# Refining a minibinder against an ABM domain-containing protein

The target is an ABM domain-containing protein from Pseudomonadota.

Target sequence: MFVLLVELQADQGRSEELESLLRSLVALAEHEPGTLFYAVQRPQVETDTFVLYEYYEDKAAWETHMNSEPVQNKIKCFESLLKVSPKIIFHDVVSATAISNGPRT

Starting binder sequence: DEEDDADDIFLYFMVWMFMRFRRRLRRRLREAKEELKEAEAEGAEGEEEEEEAEEEIEELERFLREEQERFLEFLRQFAALRRRERLARRRAQ

Modelled complex:
């Protein structure tokens, strides 16, 4: 598995636009075969911060996601929507329950 | 190969984004410093604006330091990622 956490901080007044963009990234990720889990959430006490948990089958699946034209077009918008650069942390999985092809499907 | 090309593309994107954010923060800092100079020239009448500008300067200087630290940490992580990829390729061959 290839796993990263992404923290995004919306610029003042841009949280709703950033949320809309991130929802569209989730929609794209839902149709990507190598994307195992792609979740966008917010800290309960903050209003301009978003946290993404991204789980991929392997690094090649992550590269496919990052290099796809629809994804590239969306992440270009970060420059105008964020107050600071994305914080990205790559992780090793120490332990996890099974991640299936969608408990919902 | 293609994996190296993808890593280079992502690295260039992250560098580009960092430079854009750093440039924007530096511009805001210059503007805040000009506001401070204007408020100081007003004397007692500019005292509130002077305090506001000083607070903004401190915040922007903090953001610039944090932005630099964040970028250095990304570079360290990305270098480690590339090293691990090279080792994995050697073991597969």
């Amino acid at each position: 598995m290839f796993v990263l956490l992404v923290e995004l901080q919306a610029d003042q007044g841009r949280s709703e636009e950033l949320e809309s963009l991130l929802r569209s990234l989730v929609a794209l990720a839902e149709h990507e075969p190598g994307t195992l889990f792609y979740a966008v959430q917010r800290p309960q006490v903050e209003t301009d911060t978003f946290v993404l948990y991204e789980y991929y089958e392997d690094k090649a699946a992550w590269e496919t996601h990052m290099n796809s034209e629809p994804v590239q077009n969306k992440i270009k918008c970060f420059e105008s929507l964020l107050k600071v650069s994305p914080k990205i942390i790559f992780h090793d999985v120490v332990s996890a329950t099974a991640i299936s092809n969608g408990p919902r499907t | 190969d293609e994996e190296d090309d993808a890593d280079d593309i992502f690295l260039y994107f992250m560098v580009w984004m960092f430079m854009r954010f750093r440039r924007r923060l530096r511009r805001r800092l210059r503007e805040a410093k000009e506001e401070l100079k204007e408020a100081e020239a007003e004397g007692a009448e500019g005292e509130e604006e002077e305090e506001e500008a000083e607070e903004e300067i401190e915040e922007l200087e903090r953001f610039l330091r944090e932005e630099q630290e964040r970028f250095l940490e990304f570079l360290r992580q990305f270098a480690a990622l590339r090293r691990r990829e090279r080792l994995a390729r050697r073991r597969a061959q």

All structures and binding effects described here are computed predictions, not measurements.

## The binding face of helix 1

The first mutant, with binder substitutions Phe13Met and Trp16Arg, reads as a predicted gain in affinity. Met13 lies against target Ile75, as the phenylalanine does. Trp16 only rests on target Glu79, whereas Arg16 forms a salt bridge with it. This charge pairing plausibly helps, although the two substitutions cannot be separated. The mutant becomes the working design.

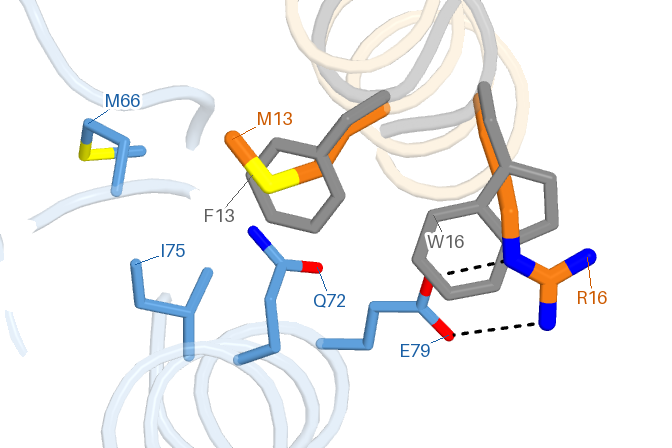
Phe13Met and Trp16Arg near target Gln72, Ile75 and Glu79, with old side chains gray, new ones orange and target residues blue. Here and below, any dashes link polar atoms that lie close in one sampled model; the description keeps to bonds found in a majority of the models.

Summed up briefly, the prediction for Phe10Glu with Arg24Tyr is far worse. Binder Phe10 nestles against target Trp62 and Met66; glutamate brings a negative charge to that nonpolar patch, close to target Glu63. Tyr24 keeps a hydrogen bond to target Asp11, but loses the arginine's salt bridge there and its bonds to the backbone of target Glu79 and Leu82. Either change could be costly, and neither is kept.

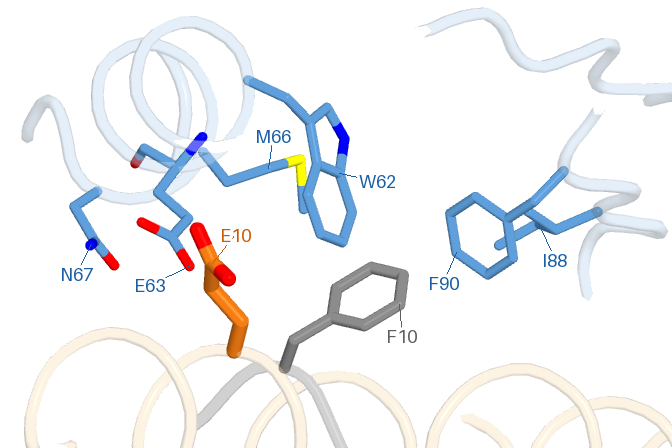
Phe10Glu beside target Trp62, Glu63 and Met66.

The binder is next changed by Met17Leu and Phe21Arg. What follows for predicted binding is severe impairment. Leu17 retains the contact with target Pro86 and adds target Phe78 and Glu79. Binder Phe21 covers target Glu79 and the loop from Leu82 to Ser85, while arginine trades part of that packing for backbone hydrogen bonds. Those bonds may not repay the cost of shielding a charge from water. The working design stands.

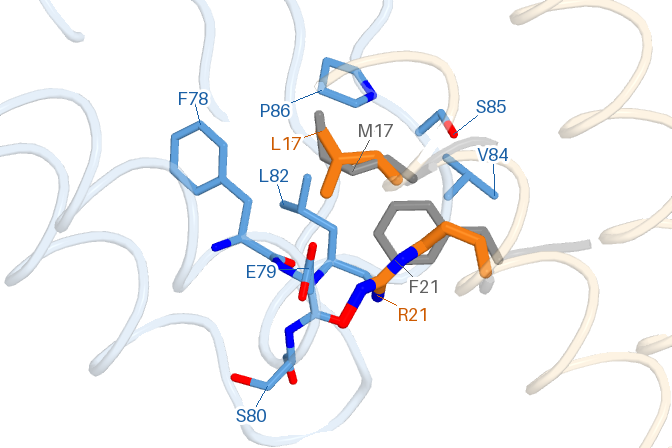
Met17Leu and Phe21Arg near target Phe78, Glu79, Val84 and Pro86.

## Contacts along both helices

The modelled outcome of Arg70His with Leu81Ala, both in helix 2, is a destabilized complex. His70 still touches target Lys87, but loses the arginine's contact with target Val84 and its bond to the Ser85 backbone. Alanine gives up the leucine's packing against target Phe2, Lys59 and Phe90. Shorter side chains seem to leave the helix less well seated, and the pair is dropped.

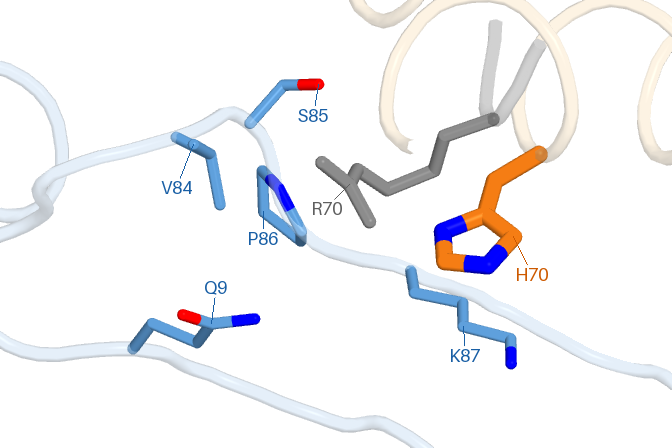
Arg70His beside target Val84, Ser85 and Lys87.

Carrying Ala6Gly and Arg16Asn, the binder is expected to attach less firmly. Gly6 loses the contact with target Glu63, and Asn16 loses the salt bridge to target Glu79. Both new residues also favor helices less than those they replace, so the cost could lie in the fold as well as the interface. Ala6 and Arg16 stay.

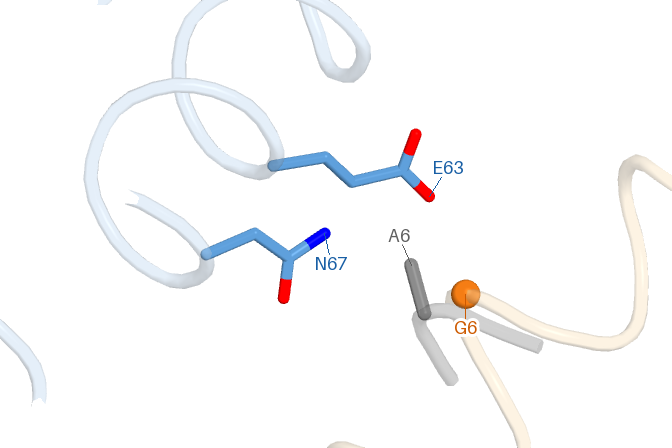
Ala6Gly near target Glu63 and Asn67.

Owing to Phe10Arg and Phe18Tyr, the modelled complex weakens greatly. Arg10 makes a salt bridge with target Glu63, but abandons target Trp62 and Met66 and approaches the like charge of target Lys59. Tyr18 turns a glancing contact with target Ser85 into a closer one and bonds to the target's Pro86 backbone. Position 10 is the likelier culprit, since both charges there accompany large losses. Neither substitution is retained.

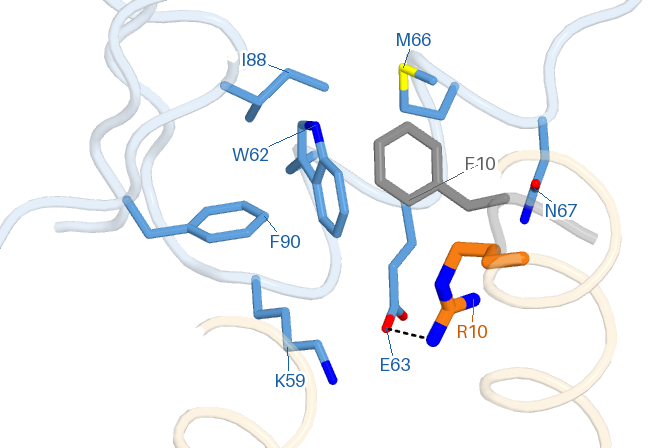
Phe10Arg among target Lys59, Trp62, Glu63 and Met66.

The computed reading of Phe21Met with Arg24Lys is probably no real difference in affinity. Met21 touches less of the target loop than phenylalanine, yet still lies against target Glu79, Leu82 and Val84. Lys24 reproduces the arginine's salt bridge to target Asp11 and its backbone hydrogen bonds. Each apparently preserves the chemistry that matters, and the working design is unchanged.

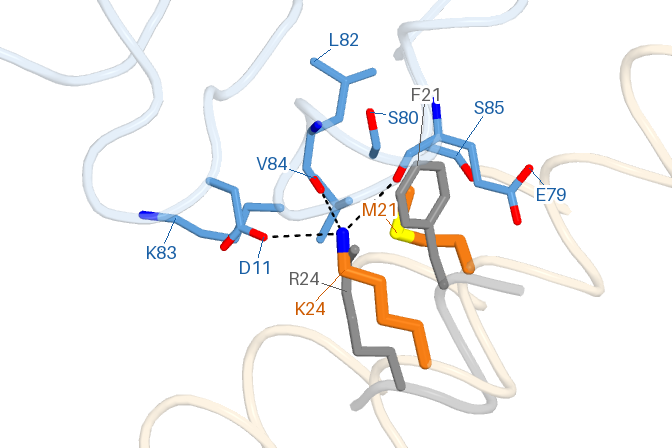
Phe21Met and Arg24Lys near target Asp11, Glu79, Leu82 and Val84.

In a word, the prediction for Glu85Arg is neutral. Binder Glu85 forms a salt bridge with target Lys59 but sits near the like charge of target Glu63. Arginine still rests against Lys59, now as a like charge itself. The effects may offset each other, or water may screen them. Glu85 remains.

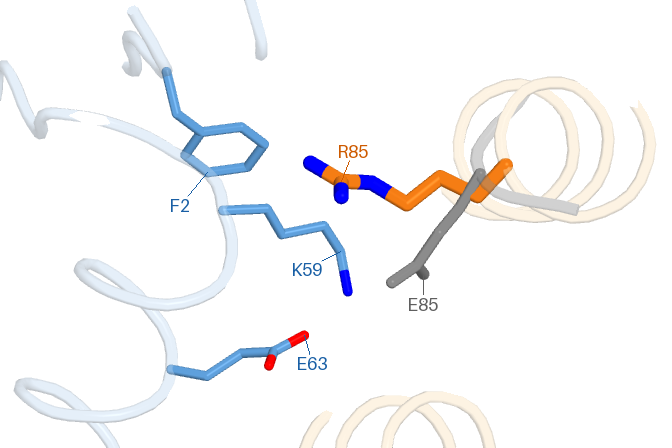
Glu85Arg near target Phe2, Lys59 and Glu63.

## The nonpolar side chains of helix 1

The binder is changed by Phe21Arg alone, and what follows is a large impairment of predicted binding. Arg21 bonds to the backbone of target Leu82 and Lys83, but lacks the phenylalanine's packing against target Glu79, Leu82 and Ser85. Binder Arg24 also loses its bond to the target's Glu79 backbone. Phe21Arg is therefore damaging without Met17Leu, which suggests that this site prefers a nonpolar side chain. It is not kept.

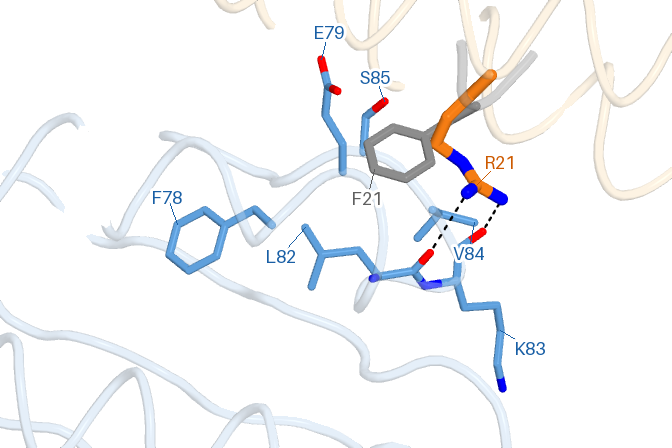
Phe21Arg beside target Glu79, Leu82, Lys83 and Val84.

The predicted outcome of Phe10Gly with Met14Gly is a less stable complex. Gly10 only grazes target Trp62 and leaves target Met66, while Gly14 no longer reaches target Ile88. Lost nonpolar packing and a more flexible helix are both plausible causes. The drop is smaller than in the mutants with a charge at position 10, though their accompanying substitutions differ. The working design keeps Phe10 and Met14.

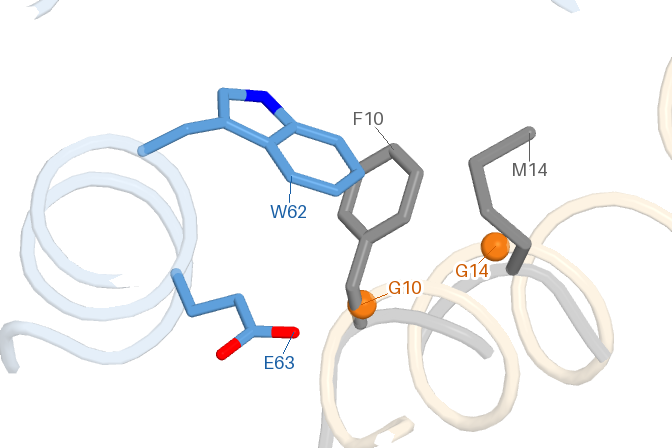
Phe10Gly and Met14Gly near target Trp62 and Glu63, with the old binder laid onto the new pose.

Carrying Phe21Ile, the binder is predicted to attach more firmly. Ile21 touches target Glu79 and Val84 but gives up the ring's contacts with target Leu82, Lys83 and Ser85, so its own contacts do not explain the gain. A compact nonpolar residue may let the helix settle better: binder Phe10 now reaches target Phe90, binder Met14 reaches target Pro86, and binder Met17 reaches target Phe78. Ile21 joins the working design.

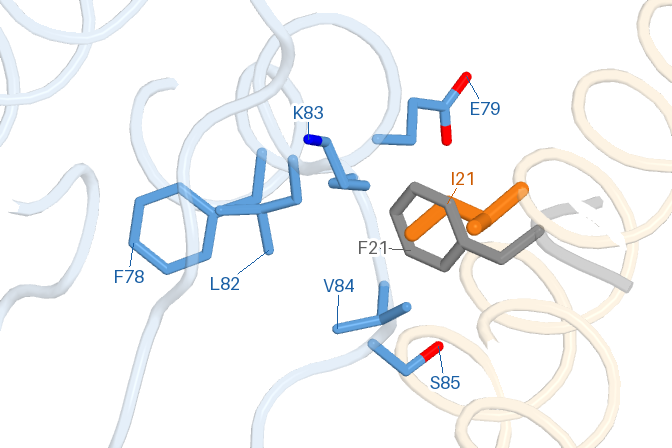
Phe21Ile near target Phe78, Glu79 and Val84.

## Helix 2 and the target's loop and strand

Owing to Glu67Asn and Arg70Asn, the modelled complex strengthens. Asn67 keeps the hydrogen bonds to the side chain and backbone of target Ser85 and now rests on target Val84. Asn70 gives up the arginine's salt bridge to target Glu7 and its Val84 contact, but retains the Ser85 backbone bond and lies along target Ser85, Pro86 and Lys87. Binder Gln77 also regains a bond to the target's Ile88 backbone. Short amides may fit this stretch more closely, though the credit belongs to the pair. Both enter the working design.

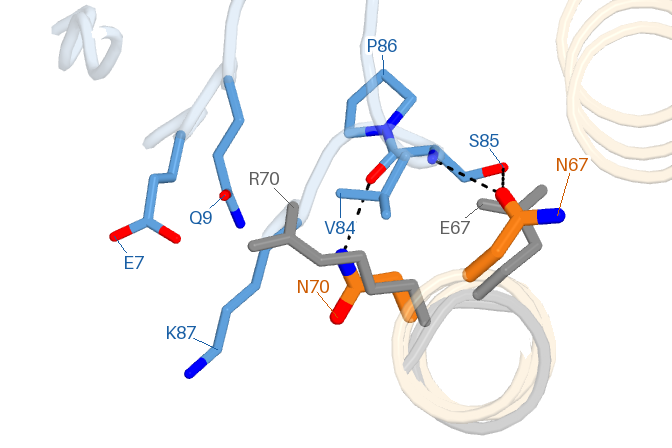
Glu67Asn and Arg70Asn along target Val84, Ser85, Pro86 and Lys87.

Met14Val with Glu66Ser reads as no real difference in predicted affinity. Val14, in helix 1, loses target Pro86 and only brushes target Ile88. Ser66 drops the glutamate's hydrogen bond to target Gln9 and most of its contact with target Val84, but also removes a like charge near target Glu7. That relief might balance the losses. Neither is adopted.

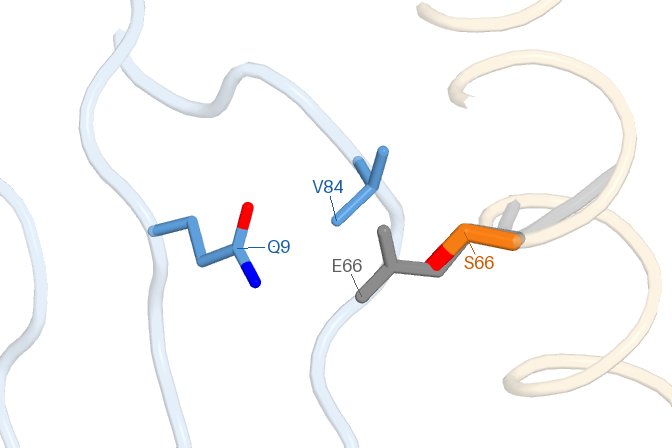
Glu66Ser near target Gln9 and Val84.

One word sums up the prediction for Gly46Ser with Gln77Glu: neutral. Binder position 46 makes no lasting contact with the target in either form. Glu77 still lies against target Ile89 and Phe90, but loses the glutamine's hydrogen bonds to the backbone of target Ile88 and Phe90. Those bonds appear to add little on balance. The working design stays as it is.

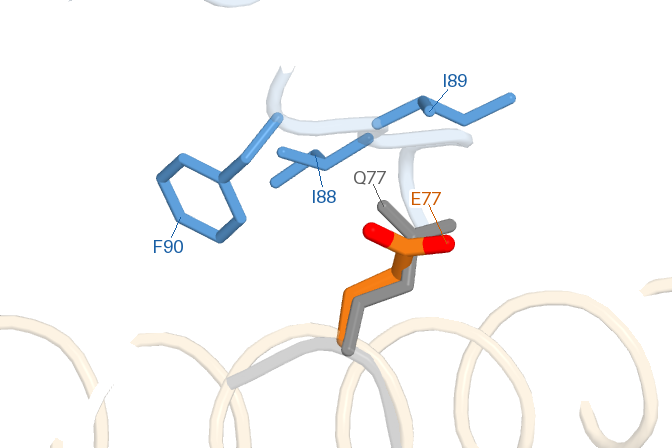
Gln77Glu beside target Ile88, Ile89 and Phe90.

When the binder is changed by Arg84Asn, what follows for computed binding is no net effect. The salt bridge to target Asp92 disappears, and asparagine finds no steady partner. The bridge may be worth little, or new packing of binder Phe74 on target Phe90 and binder Phe78 on target Trp62 may compensate. Arg84 is retained.

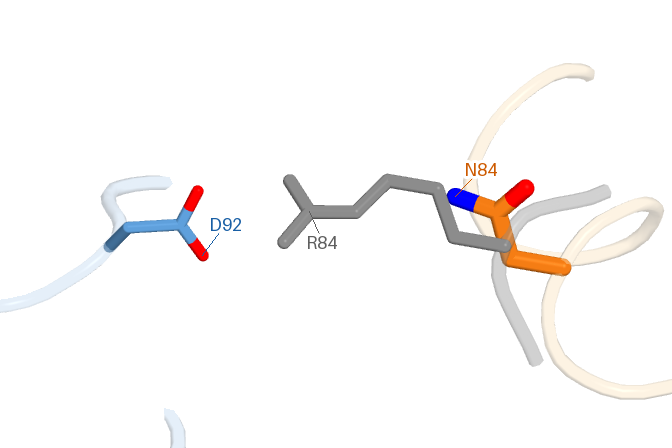
Arg84Asn near target Asp92.

The outcome of Asp4Asn with Gln77Phe is a complex of about the same predicted stability. Binder residue 4, in a loop, loses only a faint contact with target Asn67. Phe77 rests on target Ile89 but loses the contact with target Phe90, and its ring cannot make the glutamine's hydrogen bonds. Position 77 again seems tolerant. Neither substitution is carried forward.

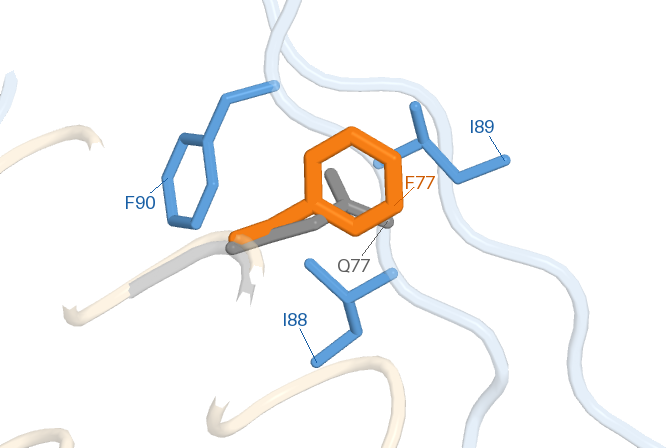
Gln77Phe beside target Ile88, Ile89 and Phe90.

Carrying Phe18Tyr and Phe63Asn, the binder is expected to attach about as firmly as before. Tyr18, like the phenylalanine, only skims target Ser85, and Asn63 keeps the contact with target Lys83. Position 63 thus seems not to need a ring. The result also supports blaming Phe10Arg for the earlier loss alongside Phe18Tyr, although the surrounding design has changed. The pair is set aside.

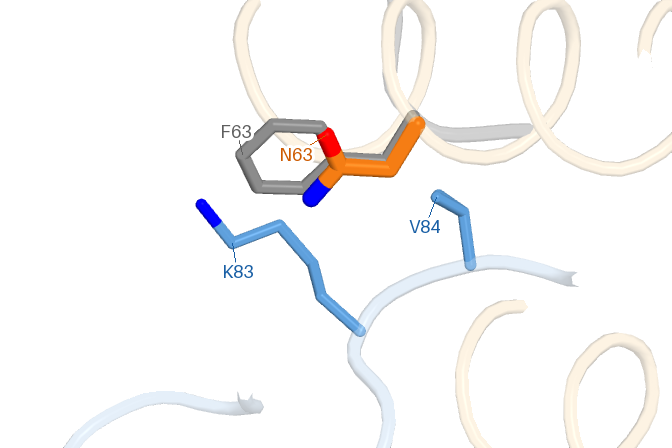
Phe63Asn near target Lys83 and Val84.

With Gln77Glu alone, the modelled complex stays about as stable as before. The backbone hydrogen bonds again vanish while the packing against target Ile89 and Phe90 persists. This makes it unlikely that Gly46Ser masks a penalty in the paired mutant. The working design keeps Gln77.

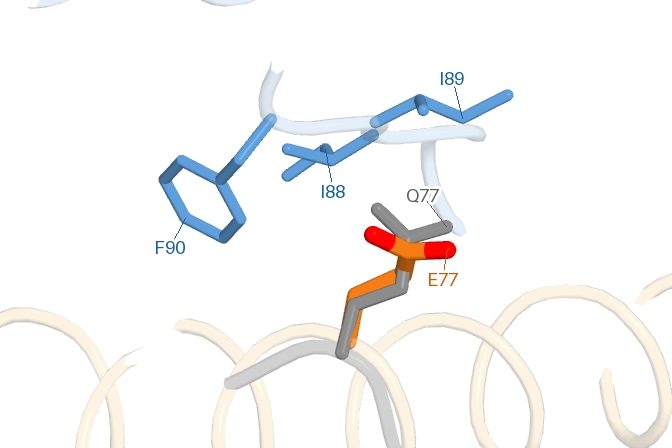
Gln77Glu on its own, with target Ile88, Ile89 and Phe90.

The reading of Phe18Ser with Phe63Gln is probably no real change in predicted affinity. Ser18 remains at the fringe of target Ser85, while Gln63 keeps the contact with target Lys83 and adds target Val84. Neither phenylalanine appears essential to the interface, but replacing them brings no advantage, so both stay.

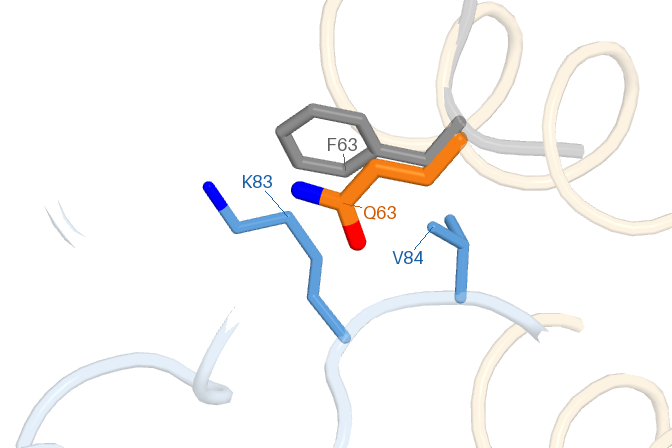
Phe63Gln near target Lys83 and Val84.

## The whole interface

The best design carries Phe13Met, Trp16Arg, Phe21Ile, Glu67Asn and Arg70Asn. Its predicted binding is far better than that of the starting binder, and its interface is modelled with confidence.

Final binder sequence: DEEDDADDIFLYMMVRMFMRIRRRLRRRLREAKEELKEAEAEGAEGEEEEEEAEEEIEELERFLRENQENFLEFLRQFAALRRRERLARRRAQ

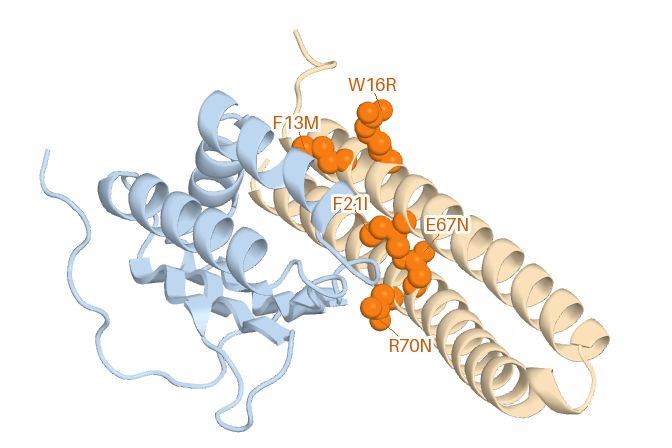
The final complex, with the target pale blue, the binder pale orange and side chains that differ from the start as orange spheres.

The predictions favor a nonpolar face on binder helix 1. Phe10 covers target Trp62 and Met66, and methionines at binder positions 13, 14 and 17 meet target Ile75, Phe78, Pro86 and Ile88. At position 21, against target Val84, isoleucine does best, with phenylalanine and methionine apparently acceptable. Beside this face, positive side chains at binder positions 16, 20, 24 and 28 pair with target Glu79 and Asp11.

On helix 2, the predictions favor asparagines together at positions 67 and 70, hydrogen bonded to target Ser85, and probably a sizeable nonpolar residue at 81 against target Phe2 and Phe90. Binder positions 18, 63, 66, 77, 84 and 85 tolerate the replacements tried, even where a hydrogen bond or salt bridge is lost.

The clearest thing to avoid is arginine at binder position 21. Paired substitutions also argue against either charge at position 10, glycines along the binding face of helix 1, and removal of the positive charge at 16 or 24. For this target, the predictions favor keeping the nonpolar patches covered by nonpolar side chains and placing complementary charges around them.